Designing a minibinder against a DnaT-like protein

An arginine on a target loop, surrounded by acidic binder side chains, was the most distinctive residue of the starting site. The target was a DnaT-like ssDNA-binding protein from Marispirochaeta aestuarii, possibly a single domain of it. Every structure and effect here was computed, and none was measured.

Target sequence: MTEGSEAASSAYPAETGKIFIVEDGSGVPGATSYLSILQADEYHGPRLNSVWINAQPAEKEKALIEASRYLEEEFGHKWVGFRRSCYQGLGWPRYGARNGLGERIEGIPRGVLRAAAEAALGILRGKNFPWAETARFIQPYIEKY

Starting binder: MTRREQLEQRLEELEDQLDDLVQAIYRLVRQGNDYSPEIRRIMREYDRKEREADRIEAELARL

Predicted complex (target, then binder):
Amino acid sequence: MTEGSEAASSAYPAETGKIFIVEDGSGVPGATSYLSILQADEYHGPRLNSVWINAQPAEKEKALIEASRYLEEEFGHKWVGFRRSCYQGLGWPRYGARNGLGERIEGIPRGVLRAAAEAALGILRGKNFPWAETARFIQPYIEKY
Amino acid sequence: MTRREQLEQRLEELEDQLDDLVQAIYRLVRQGNDYSPEIRRIMREYDRKEREADRIEAELARL
């Protein structure tokens, strides 16, 4: 019970709404990021994206929050189907989404995770992000019919 | 019918039913009934059928 002092502080991350809270596919209340740092590291490491690899954890968290916010602002009103929980902080997971093979999606689509990882890298680089190109990862999950 | 064919047929039936449940939610949402008890009941039915479909998919993967 080394966490006794932390249990005494009720004002920690869940209450601020501005902090790093990862959606894991379960409909996490107040989630702010589609990816954990570990997930983003696993994406960028094999791709040798050194700007990401060398960034500090706080910079990574901020970039992931900002990336997830951009996805919600740009595409949140267009996601197919329905949120699985009224309290989840992000648009995914959803009812009624299928991938390009017609298979049901129960968590966060790979394309959404990839888009968030690439957007977060672009944010760290501080350059104009090729958003239109990255958005193609999410096209299957946008309501059009 | 082989076991594989039986499972594939049942899975197709479930996928159609799951689609129908999503359409029922769309109709209620269009009528302004977001998060009603009726929508919650449809979501529970969806989750139950989804679990059955997942079990069938797992069995098919082992065949």

That arginine was R104. The 63-residue binder laid two helices against it and nearby loop residues, including F82, R84, Y95 and R98. Residues numbered 80 or higher belong to the target, and all others named here to the binder. Each variant was built from the incumbent, the best design so far.

1. L18->V was predicted to bind far less strongly than the incumbent. L18, in helix 1, had rested against the target's R104, and with valine no reliable complex emerged. Valine is shorter and branches beside the backbone, so it probably fitted the arginine less well.

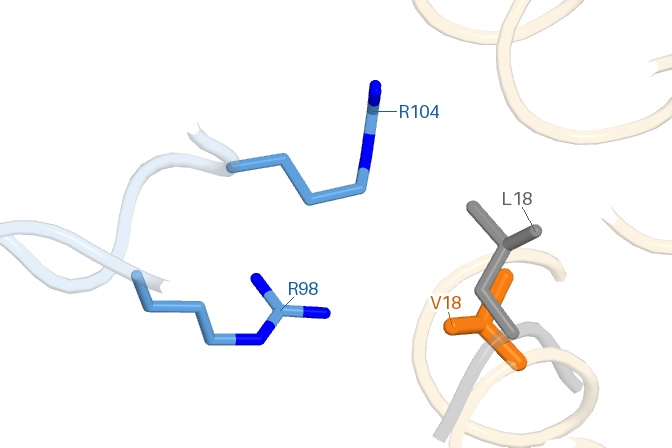
L18->V overlaid on the incumbent's pose near R98 and R104, with the old side chain gray, the new one orange and target residues blue. Only one of the repeated predictions is pictured each time, with dashes for its possible hydrogen bonds; the text goes by what most predictions agree on, which may be fewer bonds.

2. L28->A + I39->A + M43->I + A58->S lowered predicted binding. Only M43, in helix 2, had made steady contact, lying against the target's Y95, which isoleucine merely grazed. That loss was a plausible cause, although the smaller residues at 28 and 39 might also have loosened the binder's fold.

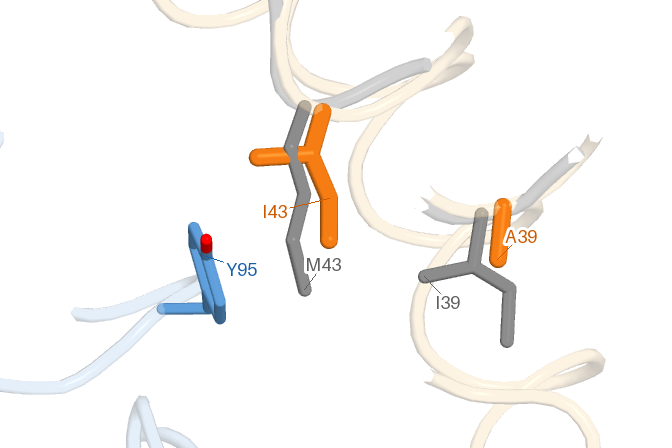
M43->I and I39->A near Y95, with the incumbent overlaid on the variant's pose.

3. For I25->M, the computed consequence was a gain in binding. Isoleucine in helix 1 had touched the target's F82, whereas methionine reached both F82 and Y95. Its longer, flexible side chain apparently suited the space between the rings. This variant became the incumbent.

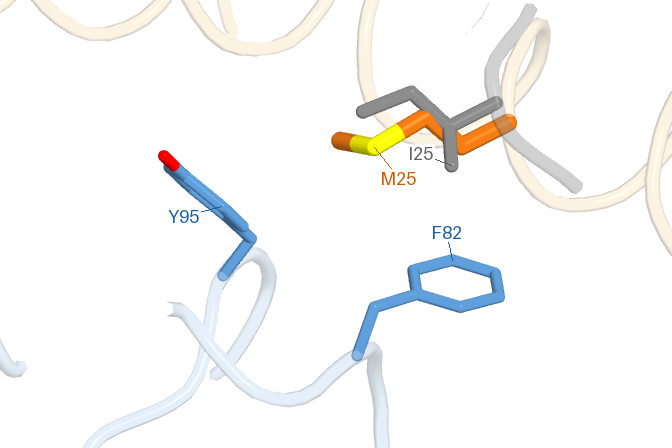
I25->M with F82 and Y95.

4. Introduced into helix 2, Y46->H severely compromised predicted affinity. Tyrosine had leaned on the target's Y95, and the histidine variant could not be placed with confidence. A smaller, more polar ring was probably a poor substitute at this aromatic contact.

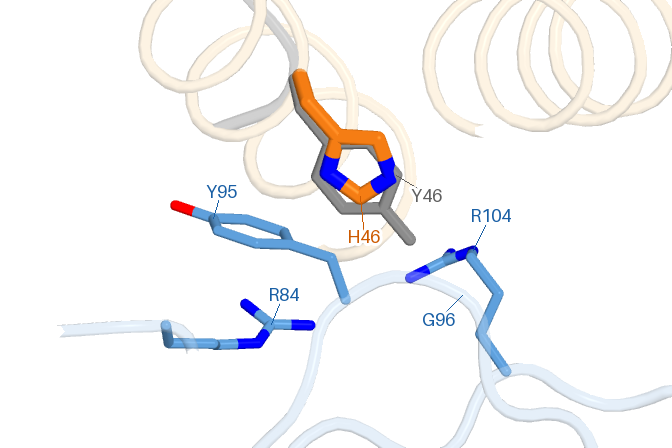
Y46->H overlaid on the incumbent's pose, with R84, Y95, G96 and R104.

5. The L18->I variant was modelled as much the weaker binder. Leucine's contact with R104 gave way to an uncertain binding arrangement. Isoleucine matches leucine in size but branches like valine, suggesting that shape mattered here beyond hydrophobic bulk.

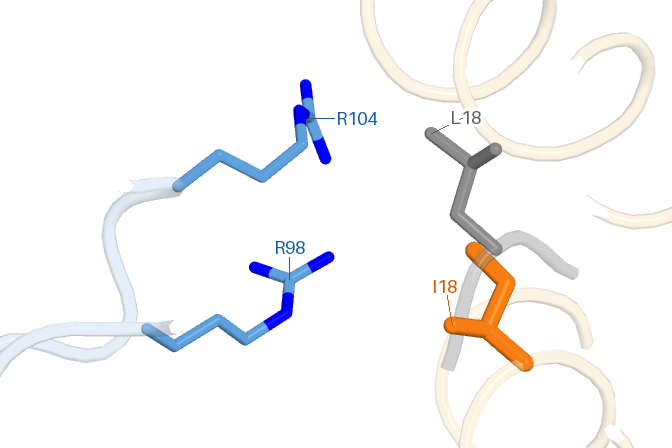
L18->I with R98 and R104.

6. The E15->Q variant was predicted to engage the target less strongly than the incumbent did. In helix 1, glutamate had formed salt bridges with R98 and R104 and nestled against R104. Glutamine offered hydrogen bonds to both, but a neutral amide apparently could not replace the charge.

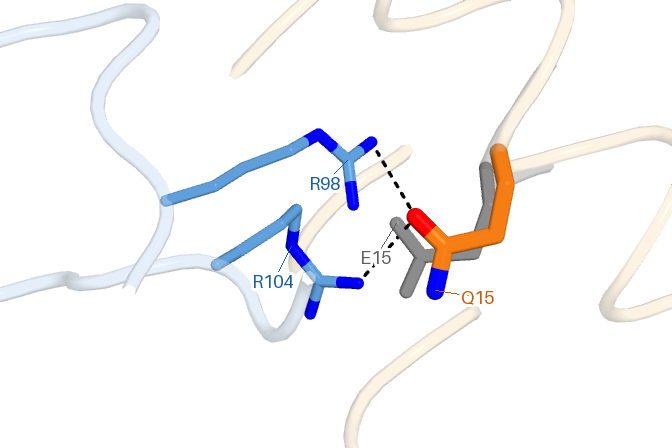
E15->Q with R98 and R104.

7. R62->A was expected to bind about as strongly as the incumbent. At the end of helix 2, neither side chain made lasting contact with the target. The replacement was not kept.

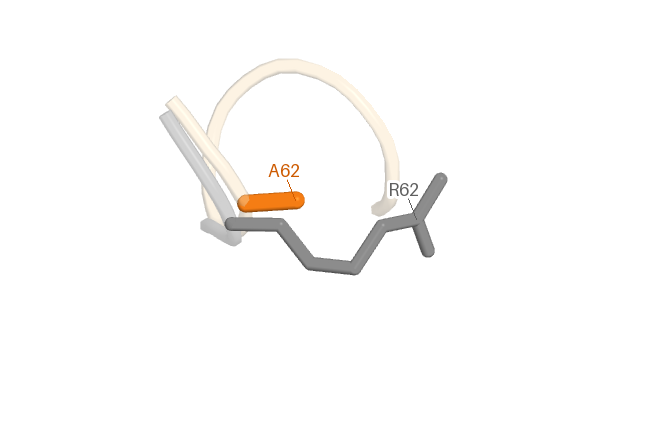
R62->A, with no target residue near enough to draw.

8. E15->S + D47->E + D54->Y + E57->I sharply lowered predicted binding. E15, D54 and E57 had all paired with the target's R104, while D47 had hydrogen-bonded to Y95 and lain against it. No dependable complex remained. Stripping negative charge from around R104 was a likely cause, though no single replacement could be blamed.

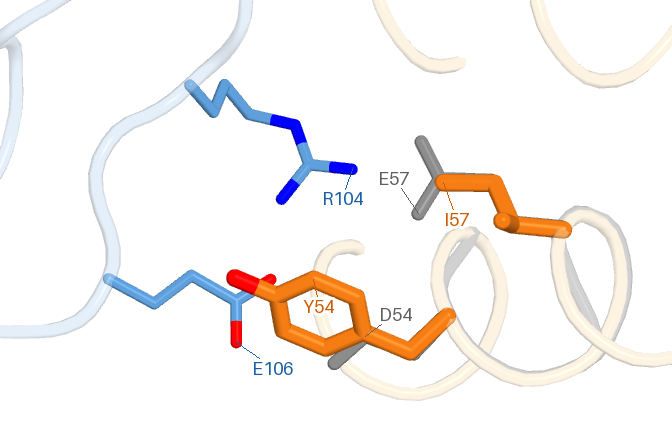
D54->Y and E57->I overlaid on the incumbent's pose, with R104 and E106.

9. With A24->E + I39->M + R41->A + R48->V, the predicted result was a gain in binding. None of these positions touched the target steadily before or after, so the contacts did not explain it. The binder became more negative, which might have suited an arginine-rich site, but no replacement was tested alone. This variant became the incumbent, retaining M25.

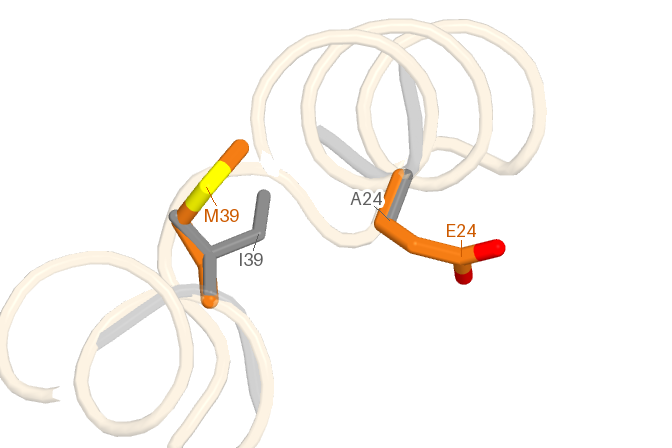
A24->E and I39->M, with no target residue near enough to draw.

10. Introduced into the new incumbent, E15->Q reduced computed affinity. The salt bridges to R98 and R104 gave way to a hydrogen bond with R104 alone. Seeing the loss in two backgrounds strengthened the inference that position 15 needed its charge.

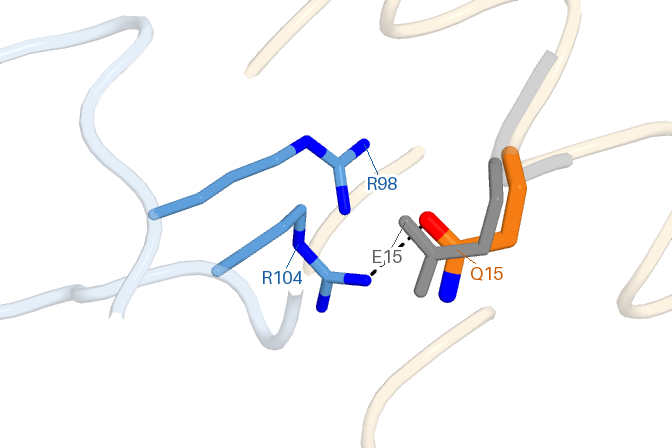
E15->Q in this background, with R98 and R104.

11. The E15->W + Y26->Q + V29->Y + Y46->R variant was predicted to be far the weaker binder, with no trustworthy placement. In helix 1, Y26 had hydrogen-bonded to the target's G81 backbone and E143 while lying against F82 and E143, and V29 had also touched F82. These contacts were disturbed together with E15's salt bridges and Y46's contact with Y95, so their contributions could not be separated.

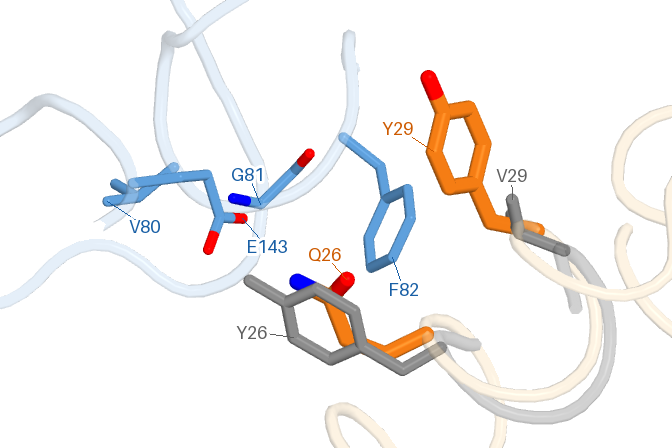
Y26->Q and V29->Y overlaid on the incumbent's pose, with V80, G81, F82 and E143.

12. The L18->Q + D19->Q + Y26->T + E57->Q variant engaged the target far less strongly in the prediction, and its position was uncertain. Neutral amides replaced the charges that had paired D19 with R98 and E57 with R104, as well as the leucine against R104. Threonine kept a hydroxyl at 26 but probably lacked the reach to G81 and E143. Any of these could have contributed.

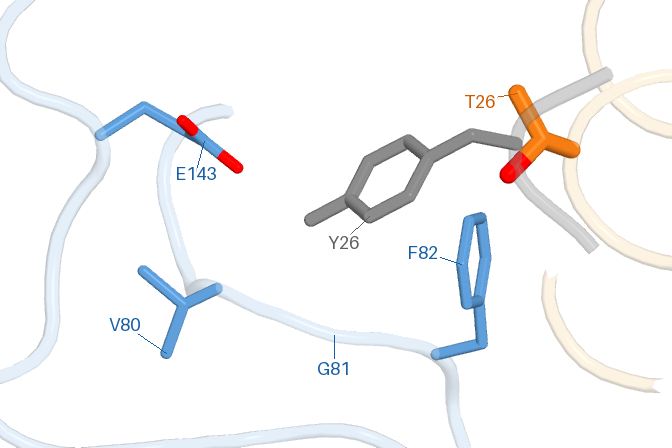
Y26->T with V80, G81, F82 and E143.

13. E15->M + D19->E + Y26->W + E50->D was computed to bind much less strongly than the incumbent, without a credible complex. E50, in helix 2, had bridged the target's R84 and R104, and aspartate shortened that reach. Position 19 kept its charge with a longer side chain, position 15 lost its charge, and tryptophan lacked Y26's hydroxyl. Their separate effects remained unknown.

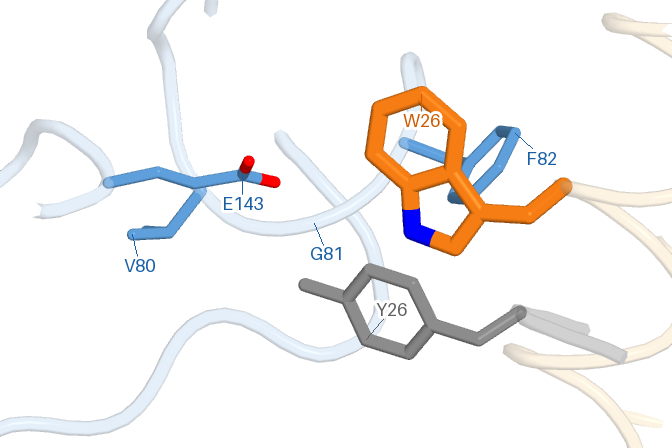
Y26->W with V80, G81, F82 and E143.

14. D47->Y + E50->Q + A53->S + E57->G greatly lowered predicted binding and left the placement unresolved. These helix 2 replacements removed the carboxylates that had met Y95, R84 and R104, and altered A53, which had only brushed R104. Lost charge pairing was a plausible cause, and glycine might also have destabilized the helix.

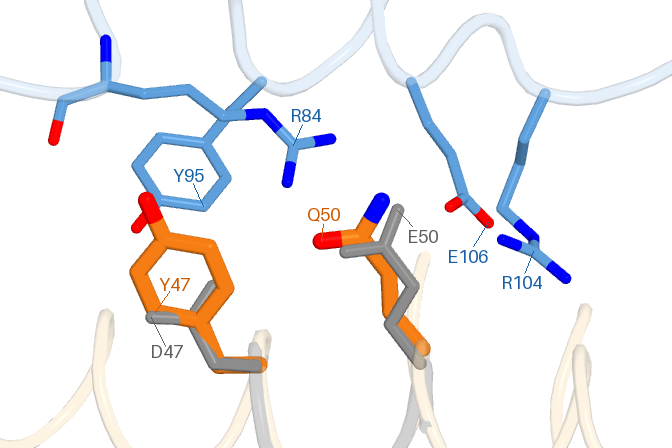
D47->Y and E50->Q overlaid on the incumbent's pose, with R84, Y95, R104 and E106.

15. For M25->F + M43->F + Y46->D + D54->N, the modelled consequence was a large loss of binding, with no convincing complex. M25, M43 and Y46 had all lain against the target's Y95. Rigid rings might have crowded it, while aspartate removed an aromatic partner. Asparagine at 54 removed a repulsion from the target's E106, but also the charge paired with R104.

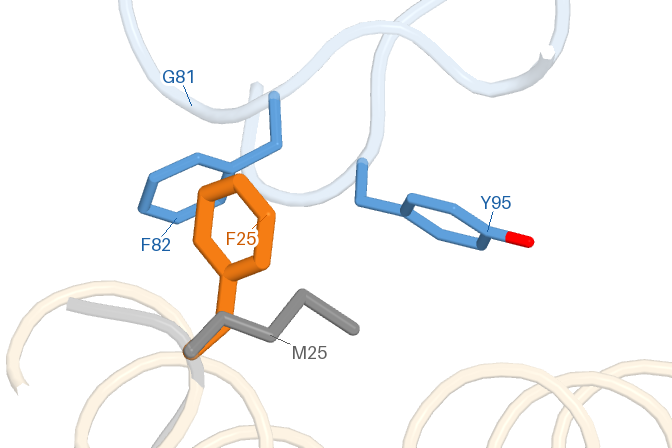
M25->F overlaid on the incumbent's pose, with G81, F82 and Y95.

16. Introduced into helix 2, E45->A left predicted affinity roughly unchanged. Neither residue contacted the target consistently, so extra negative charge was apparently not useful everywhere. The incumbent stayed.

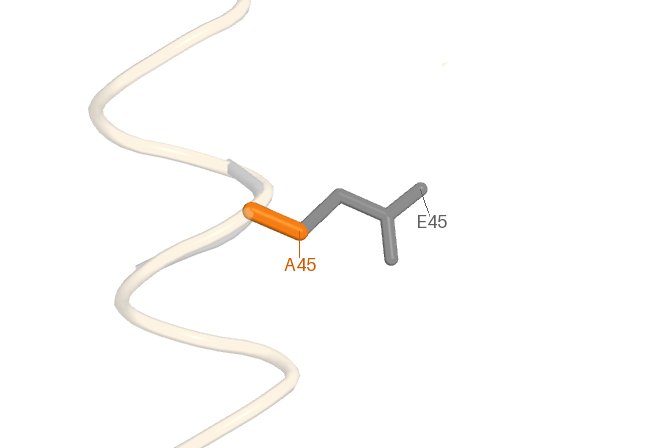
E45->A, with no target residue near enough to draw.

17. The E15->D + L18->I + E50->A + E57->K variant was predicted to be much the weaker binder. D15 kept the salt bridge to R98 but not to R104, A50 lost those to R84 and R104, and K57 put a positive charge beside R104. I18 still touched R104, although this replacement had been costly alone. A salt bridge regained between D47 and R84 evidently did not compensate.

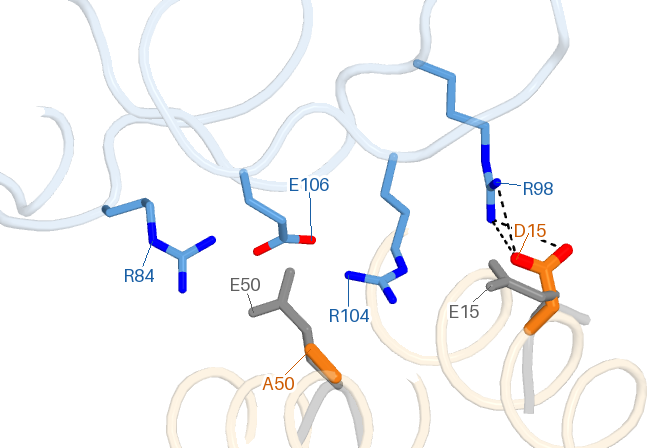
E50->A and E15->D with R84, R98, R104 and E106.

The best design overall was variant 9, which carried A24->E + I25->M + I39->M + R41->A + R48->V. It was predicted to bind far better than the starting design, and its interface was modelled with confidence.

Final binder: MTRREQLEQRLEELEDQLDDLVQEMYRLVRQGNDYSPEMRAIMREYDVKEREADRIEAELARL

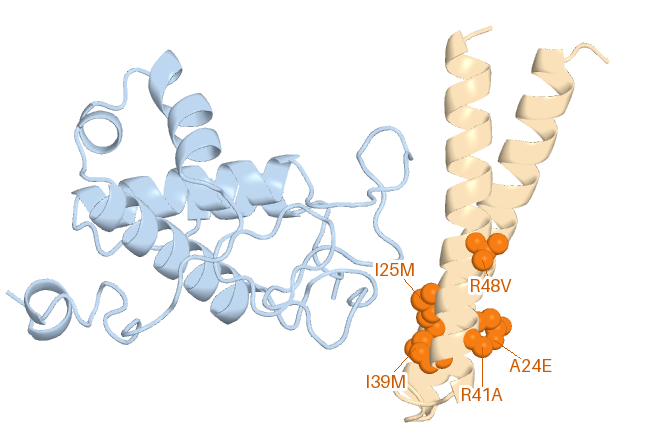
The final complex, with the target pale blue, the binder pale orange and side chains that differ from the start as orange spheres.

Against the target's arginines, the predictions favored acidic binder residues: E15 reaching R98 and R104, D19 at R98, E50 between R84 and R104, and D54 and E57 at R104, despite the nearby E106. Leucine was preferred at 18, against R104. On the aromatic side, they favored flexible M25 between F82 and Y95, with M43, Y46 and hydrogen-bonding D47 around Y95. Y26 supplied a ring for F82 and a hydroxyl for G81 and E143, while V22 and V29 added nonpolar contact with G96 and F82.

The evidence was clearest at 15, 18, 25 and 46, each of which was changed alone. The other interface positions were changed only in groups or, like 22, not at all. The predictions argued against neutralizing E15, placing valine or isoleucine at 18, putting histidine at 46, and removing several acids around R104 at once.